# Shaping a Minibinder to the Surface of a GIY-YIG Nuclease Family Protein

The surface covered by this binder consists mostly of loops, together with a few strand residues and a small part of a helix. It belongs to a GIY-YIG nuclease family protein from a Gammaproteobacteria bacterium, and the binder is a helical protein of 74 residues. All structures and binding changes described here are computational predictions, not experimental observations.

Target sequence: MPVIGQTTLKGASGQEYPFKVFTSETRLNDFIPGIYAVVKQTAGEDGESTVDEVLFIGTSQNVDVDLQKHGKRNCFEENGFNAICLHRTANNDTHKAVAEDLLGAISPTCN

Starting binder sequence: DDARDAFINLARAVRNLLRRVERSGDAEAFRDNLEMMVETIDIVLREFPGTLTPANKATLRGYKSIMQAYLRSI

In silico complex, binder last:
Amino acid sequence: MPVIGQTTLKGASGQEYPFKVFTSETRLNDFIPGIYAVVKQTAGEDGESTVDEVLFIGTSQNVDVDLQKHGKRNCFEENGFNAICLHRTANNDTHKAVAEDLLGAISPTCN
Amino acid sequence: DDARDAFINLARAVRNLLRRVERSGDAEAFRDNLEMMVETIDIVLREFPGTLTPANKATLRGYKSIMQAYLRSI
């Protein structure tokens, strides 16, 4: 499961959150938790990924499984997603706080 | 409770990964999976420091050591 880059997303608070970027075809390990973003991105220099559009922001205790059976999958495919961004953290309170901060600044197309 | 659930799920996921690595006989094919899972153990140990039991911490540290040994062998 190759990491194809990294990026940051900024919340309404001004806090920046680092994300590792994976291809849309990547399968993660079972039970990898985190905040994830389904995106359209363009690869830049030195592993920098530019997020062109955020389609969805969510949280999961098992991101791979949730992406495979995602209720918004048709929306992702219709909009041409090509990457999954992952901010790895396990705590559910952190999941809620970070997702709320990001969603305060970002209006994802498919959410 | 979140810490207990995190331990149970992570321990199961690590056991399953290690079983796959052993069956393959090719740890290099699982380098990325091993690295990601080592990092996941570190995250859980860091985020649940007072709520994981000492036994569960020891189990996770043992799994981390096993995976790191595989990574060193590549």
């Amino acid at each position: 499961m190759p990491v194809i880059g990294q990026t940051t997303l900024k919340g309404a608070s001004g806090q920046e959150y680092p994300f590792k970027v994976f291809t849309s075809e990547t399968r993660l390990n079972d039970f990898i938790p985190g905040i994830y973003a389904v995106v359209k991105q363009t690869a830049g220099e030195d592993g920098e990924s530019t997020v062109d559009e955020v389609l969805f922001i969510g949280t999961s205790q098992n991101v791979d499984v949730d992406l495979q059976k995602h209720g918004k999958r048709n929306c992702f495919e219709e909009n041409g997603f090509n990457a999954i961004c992952l901010h790895r953290t396990a705590n559910n309170d952190t999941h809620k706080a970070v997702a709320e901060d990001l969603l305060g600044a970002i209006s994802p197309t498919c959410n | 409770d979140d810490a207990r659930d995190a331990f149970i799920n992570l321990a199961r996921a690590v056991r399953n990964l290690l079983r796959r690595v052993e069956r393959s006989g090719d740890a290099e094919a699982f380098r990325d999976n091993l690295e990601m899972m080592v990092e996941t153990i570190d995250i859980v140990l860091r985020e649940f420091p007072g709520t994981l039991t000492p036994a569960n911490k020891a189990t996770l540290r043992g799994y981390k050591s096993i995976m790191q040994a595989y990574l060193r062998s590549i």

The binder's second helix makes most of the contacts, reaching target Phe22, Leu28, Asn29 and Ile32, the basic Lys20 and Arg88, and the loop from Thr89 to Asn91. Its first helix meets target Asp30, Phe31 and Asn92. Each candidate is made from, and compared with, the best design so far, called the parent.

## 1. V44W and E47S

Binder Val44 grazes target Ala90, while binder Glu47 hydrogen-bonds to target Thr89 and the backbone of Ala90 and Asn91. The V44W/E47S candidate is predicted to bind far less tightly than the parent.

Trp44 reaches target Gln61, and Ser47 bonds to target Asn92, which loses its contact with binder Asp2. A bulky indole and a shortened polar side chain probably shift the binder's seating.

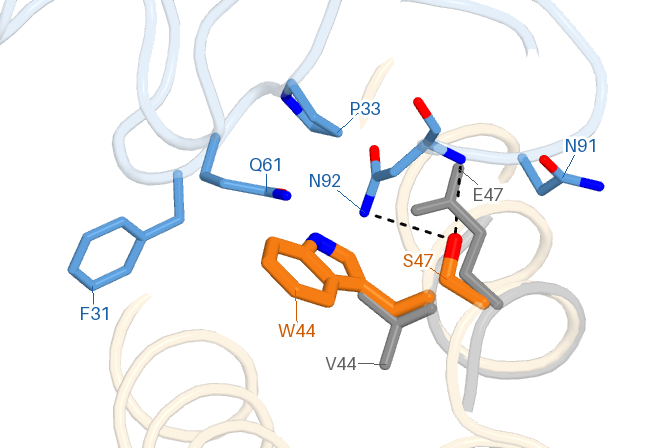
V44W and E47S near target Gln61 and Asn92, with the parent laid onto the new pose (old side chains gray, new ones orange, target residues blue). Only one of the repeated predictions is pictured each time, with dashes for its possible hydrogen bonds; the text goes by what most predictions agree on, which may be fewer bonds.

## 2. N9H and E47L

Binder Asn9 rests against target Phe31, and binder Glu47 grips the target's Thr89 loop. On evaluation, the N9H/E47L binder is expected to bind much more weakly than the parent.

No reliable pose emerges. Leucine cannot reproduce glutamate's hydrogen bonds, a plausible cause, although His9 may contribute.

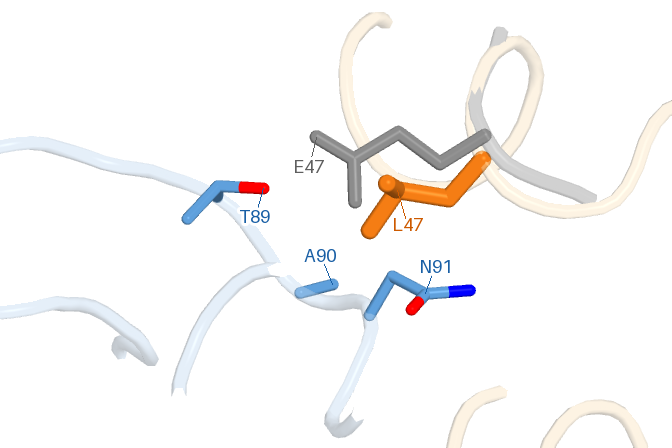
E47L laid onto the parent's pose, beside target Thr89, Ala90 and Asn91.

## 3. M36F and E47M

Binder Met36 lies among target Met1, Phe22, Leu28 and Ile32, while binder Glu47 bonds to the target's Thr89 loop. For M36F/E47M, predicted affinity is far lower than the parent's.

The binder cannot be placed with confidence. A rigid ring may fit poorly at position 36, and methionine at 47 lacks the carboxylate that engages the loop.

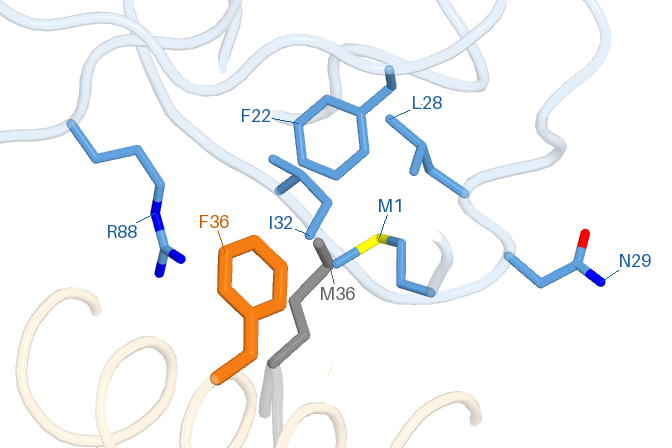
M36F among target Met1, Phe22, Leu28 and Ile32.

## 4. D32F and P54A

Binder Asp32, on the second helix, only brushes target Met1 and Pro2, and binder Pro54, on the third, has no lasting target contact. The D32F/P54A candidate is predicted to bind more tightly and becomes the parent.

Phe32 settles against target Pro2, Phe22, Thr26 and Leu28, while Ala54 stays out of the interface. Covering this largely nonpolar patch with a ring is the likely benefit, though neither substitution is tested alone.

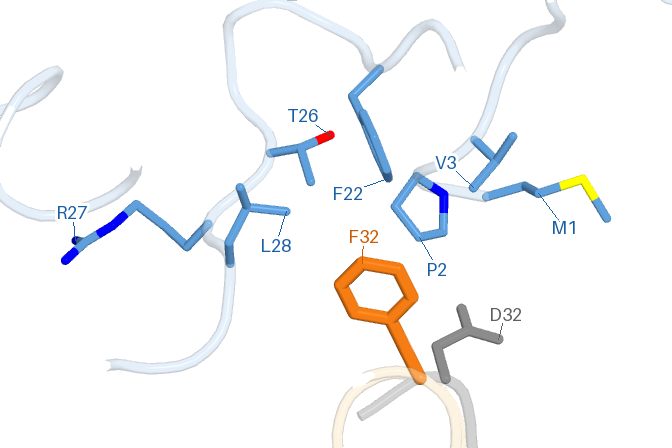
D32F beside target Pro2, Phe22, Thr26 and Leu28.

## 5. N9Y and N33L

Binder Asn9 touches target Phe31, and binder Asn33 hydrogen-bonds to target Asn29 through side chain and backbone. When modelled, the N9Y/N33L binder binds much more weakly than the parent.

Its pose is uncertain. Leucine's inability to form a side-chain hydrogen bond could be responsible, as could tyrosine's bulk.

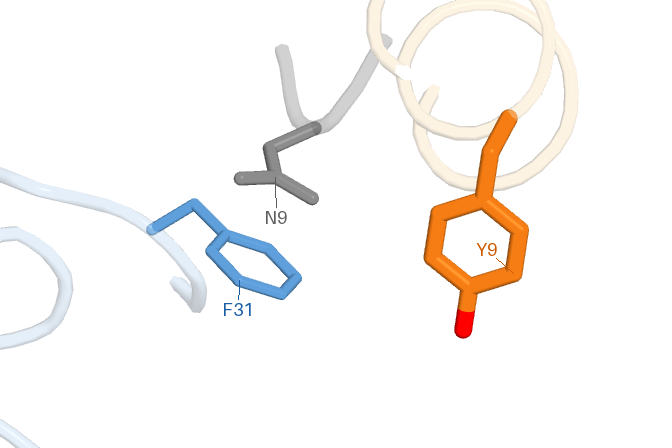
N9Y laid onto the parent's pose, beside target Phe31.

## 6. R12I and E39Q

Binder Arg12 scarcely reaches target Phe31, whereas binder Glu39 forms salt bridges with target Lys20 and Arg88. The R12I/E39Q candidate has far lower computed affinity than the parent.

Ile12 makes no stable target contact, and Gln39 offers only a hydrogen bond to target Arg88. Losing the negative charge opposite this basic pair seems the likelier cause.

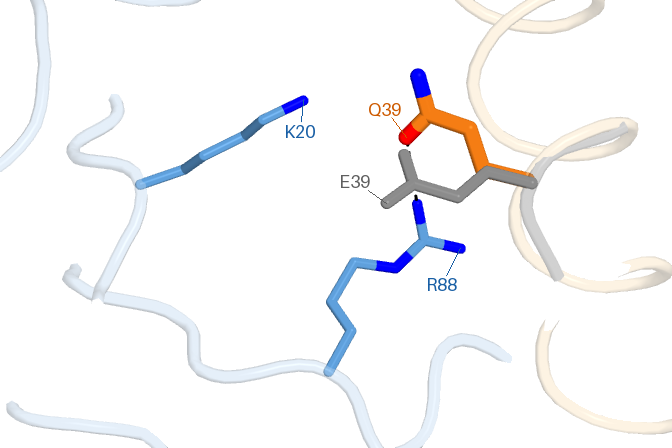
E39Q with target Lys20 and Arg88.

## 7. T40E

Binder Thr40, on the second helix, hydrogen-bonds to target Arg88. Taken alone, T40E is predicted to tighten binding, and it is carried forward.

Glu40 forms a salt bridge with target Arg88 and lies against target Ile32 and Pro33. Glutamate appears to suit this mixed site because its methylene groups can cover nonpolar surface while its carboxylate pairs with the arginine.

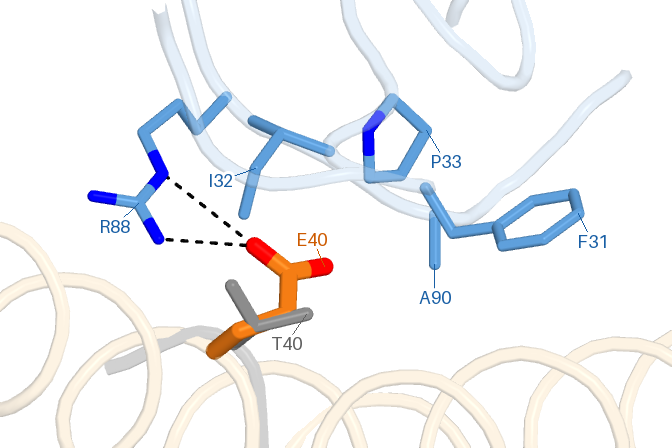
T40E among target Ile32, Pro33 and Arg88.

## 8. D2Q and I43E

Binder Asp2 hydrogen-bonds to target Asn92, and binder Ile43 leans on target Arg88. With D2Q and I43E, the binder is expected to bind much more weakly than the parent.

Gln2 bonds to the backbone of target Asn92. Glu43 touches target Arg88 without forming a salt bridge, so it may add an unpaired charge near binder Glu39 and Glu40.

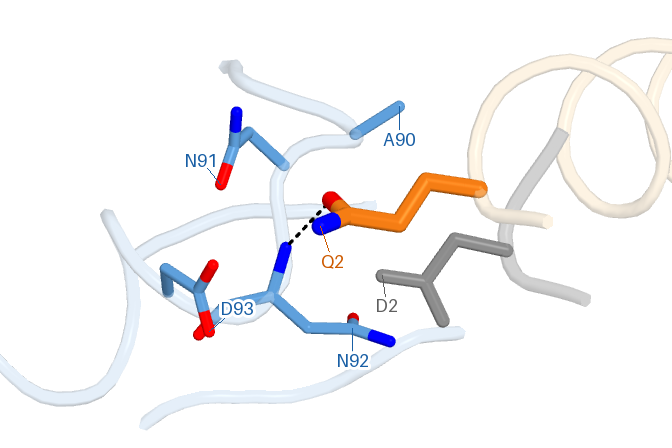
D2Q beside target Ala90 through Asp93.

## 9. D2N and N33E

Binder Asp2 and Asn33 hydrogen-bond to target Asn92 and Asn29, respectively. For D2N/N33E, modelled affinity is lower than the parent's.

Asn2 finds partners in target Asn91 and the Asn92 backbone. Glu33 keeps the backbone hydrogen bond to target Asn29 but loses the side-chain one, which may account for the decline.

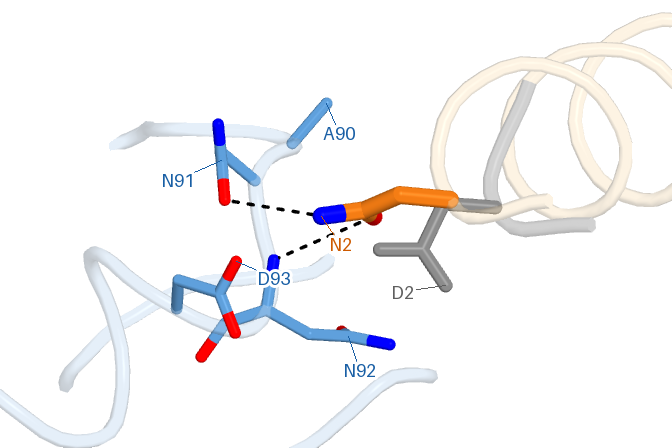
D2N near target Asn91 and Asn92.

## 10. N33Q and I43Y

Binder Asn33 pairs with target Asn29, and binder Ile43 lies against target Arg88. The N33Q/I43Y candidate is predicted to hold the target far less tightly than the parent does.

There is no dependable pose to explain why. Both substitutions enlarge interface side chains, so crowding is possible.

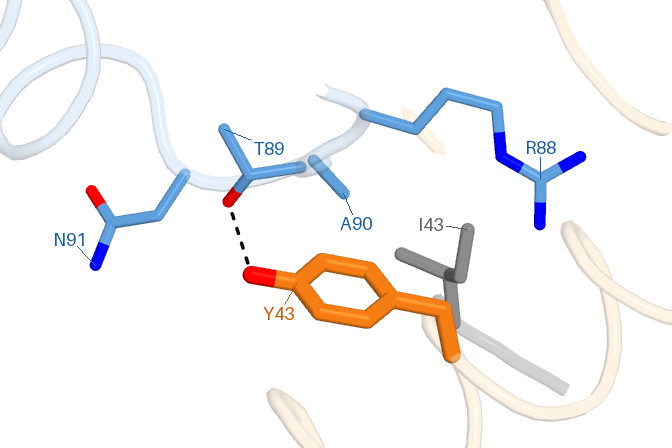
I43Y beside target Arg88 through Asn91.

## 11. D2Q

Binder Asp2, at the start of the first helix, touches and hydrogen-bonds to target Asn92. Evaluated by itself, D2Q gives a binder predicted to bind about as strongly as the parent, which is retained.

Gln2 still touches target Asn92 and bonds to its backbone, so the charge seems dispensable here. This points to I43E as the main liability in candidate 8.

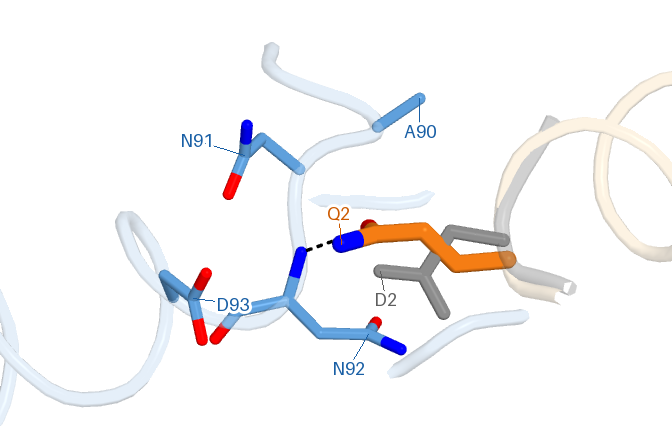
D2Q with target Asn91, Asn92 and Asp93.

## 12. E40Y

Binder Glu40 covers target Ile32 and Pro33 and pairs with target Arg88. With E40Y, computed affinity falls far below the parent's.

Tyr40 contacts target Phe31, Pro33 and Ala90, but the salt bridge disappears, as does the hydrogen bond from binder Glu47 to target Thr89. Aromatic packing apparently cannot repay these polar losses.

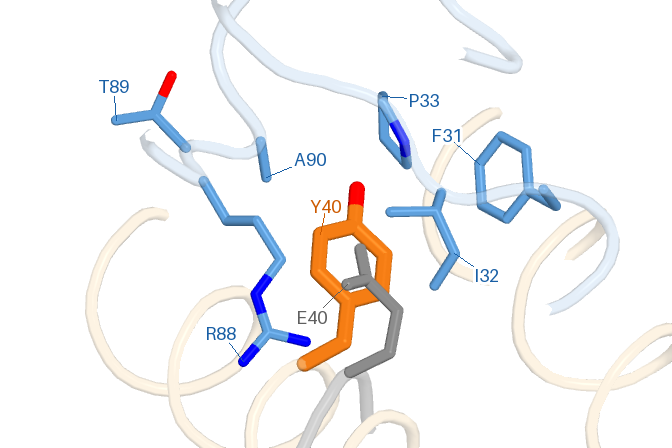
E40Y among target Phe31, Pro33, Arg88 and Ala90.

## 13. D2H and N9L

On the binder's first helix, Asp2 bonds to target Asn92 and Asn9 meets target Phe31. The D2H/N9L candidate is expected to bind far less tightly than the parent.

His2 hardly reaches target Asn92, although Leu9 stays against target Phe31. Binder Met36 also loses touch with target Phe22 and Asn29. The missing hydrogen bond and this looser packing may both matter.

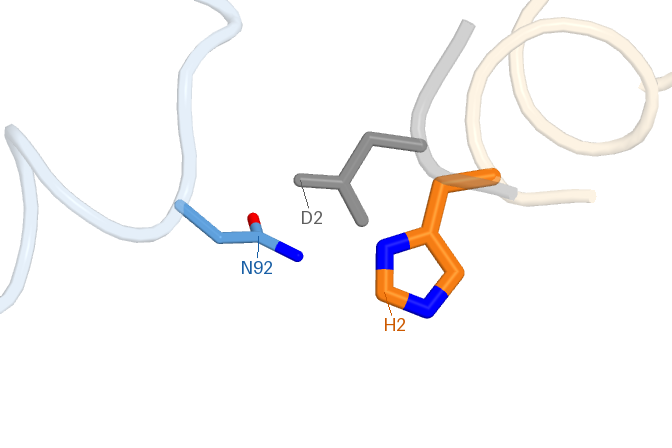
D2H beside target Asn92.

## 14. L17N and M36F

Binder Leu17 skims target Asn29, and binder Met36 nestles among target Phe22, Leu28, Asn29, Ile32 and Arg88. As modelled, the L17N/M36F binder binds much more weakly than the parent.

Asn17 gains a hydrogen bond to target Asn29, and Phe36 keeps most of methionine's contacts. However, binder Asn33 loses its backbone bond to target Asn29, and binder Phe32 and Glu40 lose some packing. The ring may displace its neighbors, consistent with candidate 3, but neither candidate isolates it.

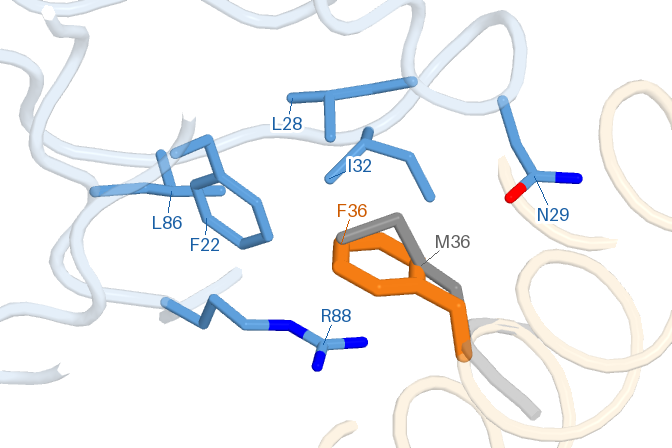
M36F among target Phe22, Leu28, Ile32 and Arg88.

## 15. M36G and M37A

Binder Met36 covers the target's nonpolar patch around Leu28, and binder Met37 rests on target Asn29. For M36G/M37A, predicted affinity is far lower than the parent's.

Gly36 retains only the backbone hydrogen bond to target Arg88, and Ala37 hardly meets target Asn29. The truncations probably leave a gap, and glycine may also destabilize the helix.

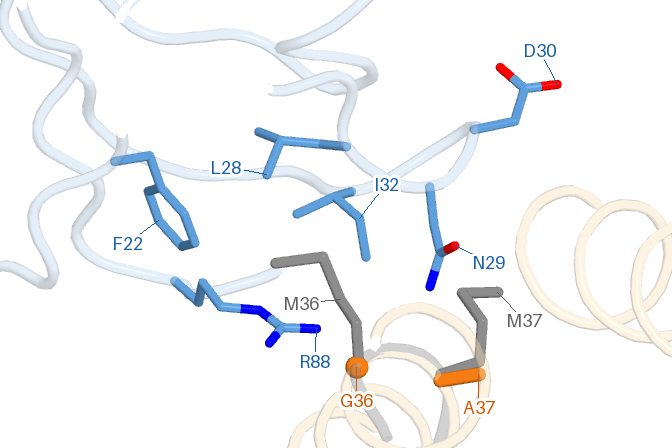
M36G and M37A facing target Phe22, Leu28, Asn29, Ile32 and Arg88.

## 16. R12E and M37D

Binder Arg12 has no persistent target contact in this parent, and binder Met37 touches target Asn29. The R12E/M37D candidate is predicted to bind more tightly and becomes the parent.

Asp37 keeps the contact with target Asn29 and adds a hydrogen bond, while Glu12 stays clear of the target. A carboxylate plausibly suits that amide better than methionine does, although the charge reversal at binder position 12 could also contribute.

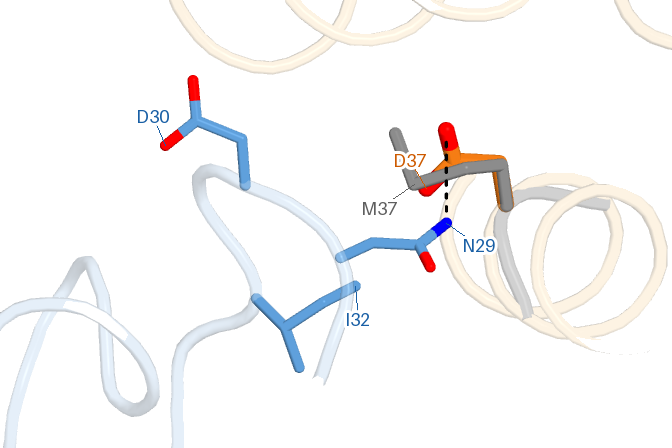
M37D beside target Asn29, Asp30 and Ile32.

## 17. F32L and E39R

Binder Phe32 covers target Pro2, Phe22 and Thr26, and binder Glu39 bridges target Lys20 and Arg88. On evaluation, the F32L/E39R binder is expected to bind much more weakly than the parent.

No trustworthy pose is found. Repulsion between the new arginine and the target's basic pair is a likely cause, perhaps compounded by loss of the ring.

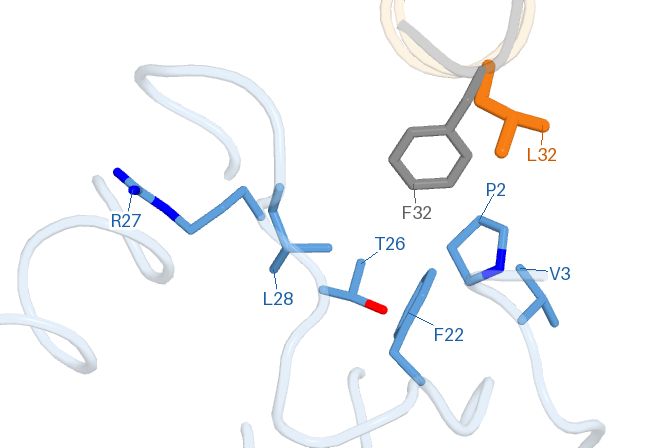
F32L laid onto the parent's pose, near target Pro2, Phe22 and Thr26.

## 18. E39N and I43S

Binder Glu39 pairs with target Lys20 and Arg88, and binder Ile43 flanks the same arginine. The E39N/I43S candidate has far lower computed affinity than the parent.

Both new residues merely graze target Lys20, and binder Met36 loses its backbone bond to target Arg88. Short, neutral side chains seem unable to hold the helix against this site.

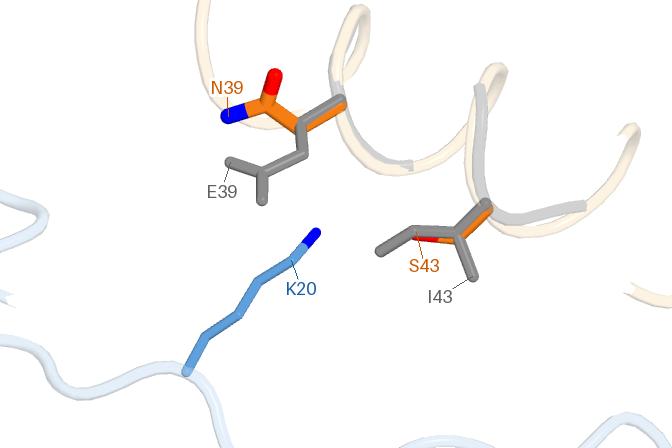
E39N and I43S near target Lys20, with the parent laid onto the new pose.

## The final design and what the target favors

The best design is candidate 16, which carries R12E, D32F, M37D, T40E and P54A. It is predicted to bind far more tightly than the starting design, and its interface is modelled with confidence.

Final binder sequence: DDARDAFINLAEAVRNLLRRVERSGDAEAFRFNLEMDVEEIDIVLREFPGTLTAANKATLRGYKSIMQAYLRSI

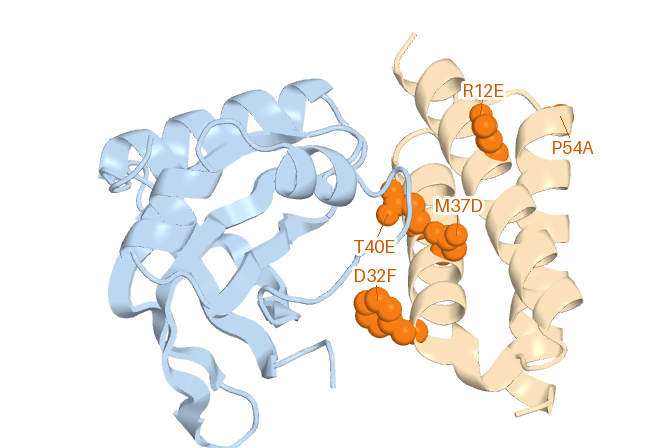
The whole final complex, with the target pale blue, the binder pale orange and side chains that differ from the start as orange spheres.

The predictions favor a binder whose second helix carries the interface, with nonpolar packing beside acidic anchors. An aromatic ring at binder position 32 and a flexible methionine at 36 cover the surface around target Phe22. Glutamates at 39 and 40 engage target Arg88, the former also reaching Lys20, with isoleucine alongside at 43. Binder Asn33 and Asp37 supply hydrogen bonds to target Asn29, and binder Glu47 does the same for the target's Thr89 loop. On the first helix, position 2 accepts aspartate or glutamine opposite target Asn92, and no candidate that replaces Asn9 improves on its parent.

The predictions disfavor neutralizing or reversing the charge at binder position 39, tyrosine at 40, another acid at 43, a ring or glycine at 36, and giving up the hydrogen bonds made by Asn33 or Glu47. Most of these preferences are inferred from paired substitutions. The most directly supported is glutamate at position 40, facing target Arg88.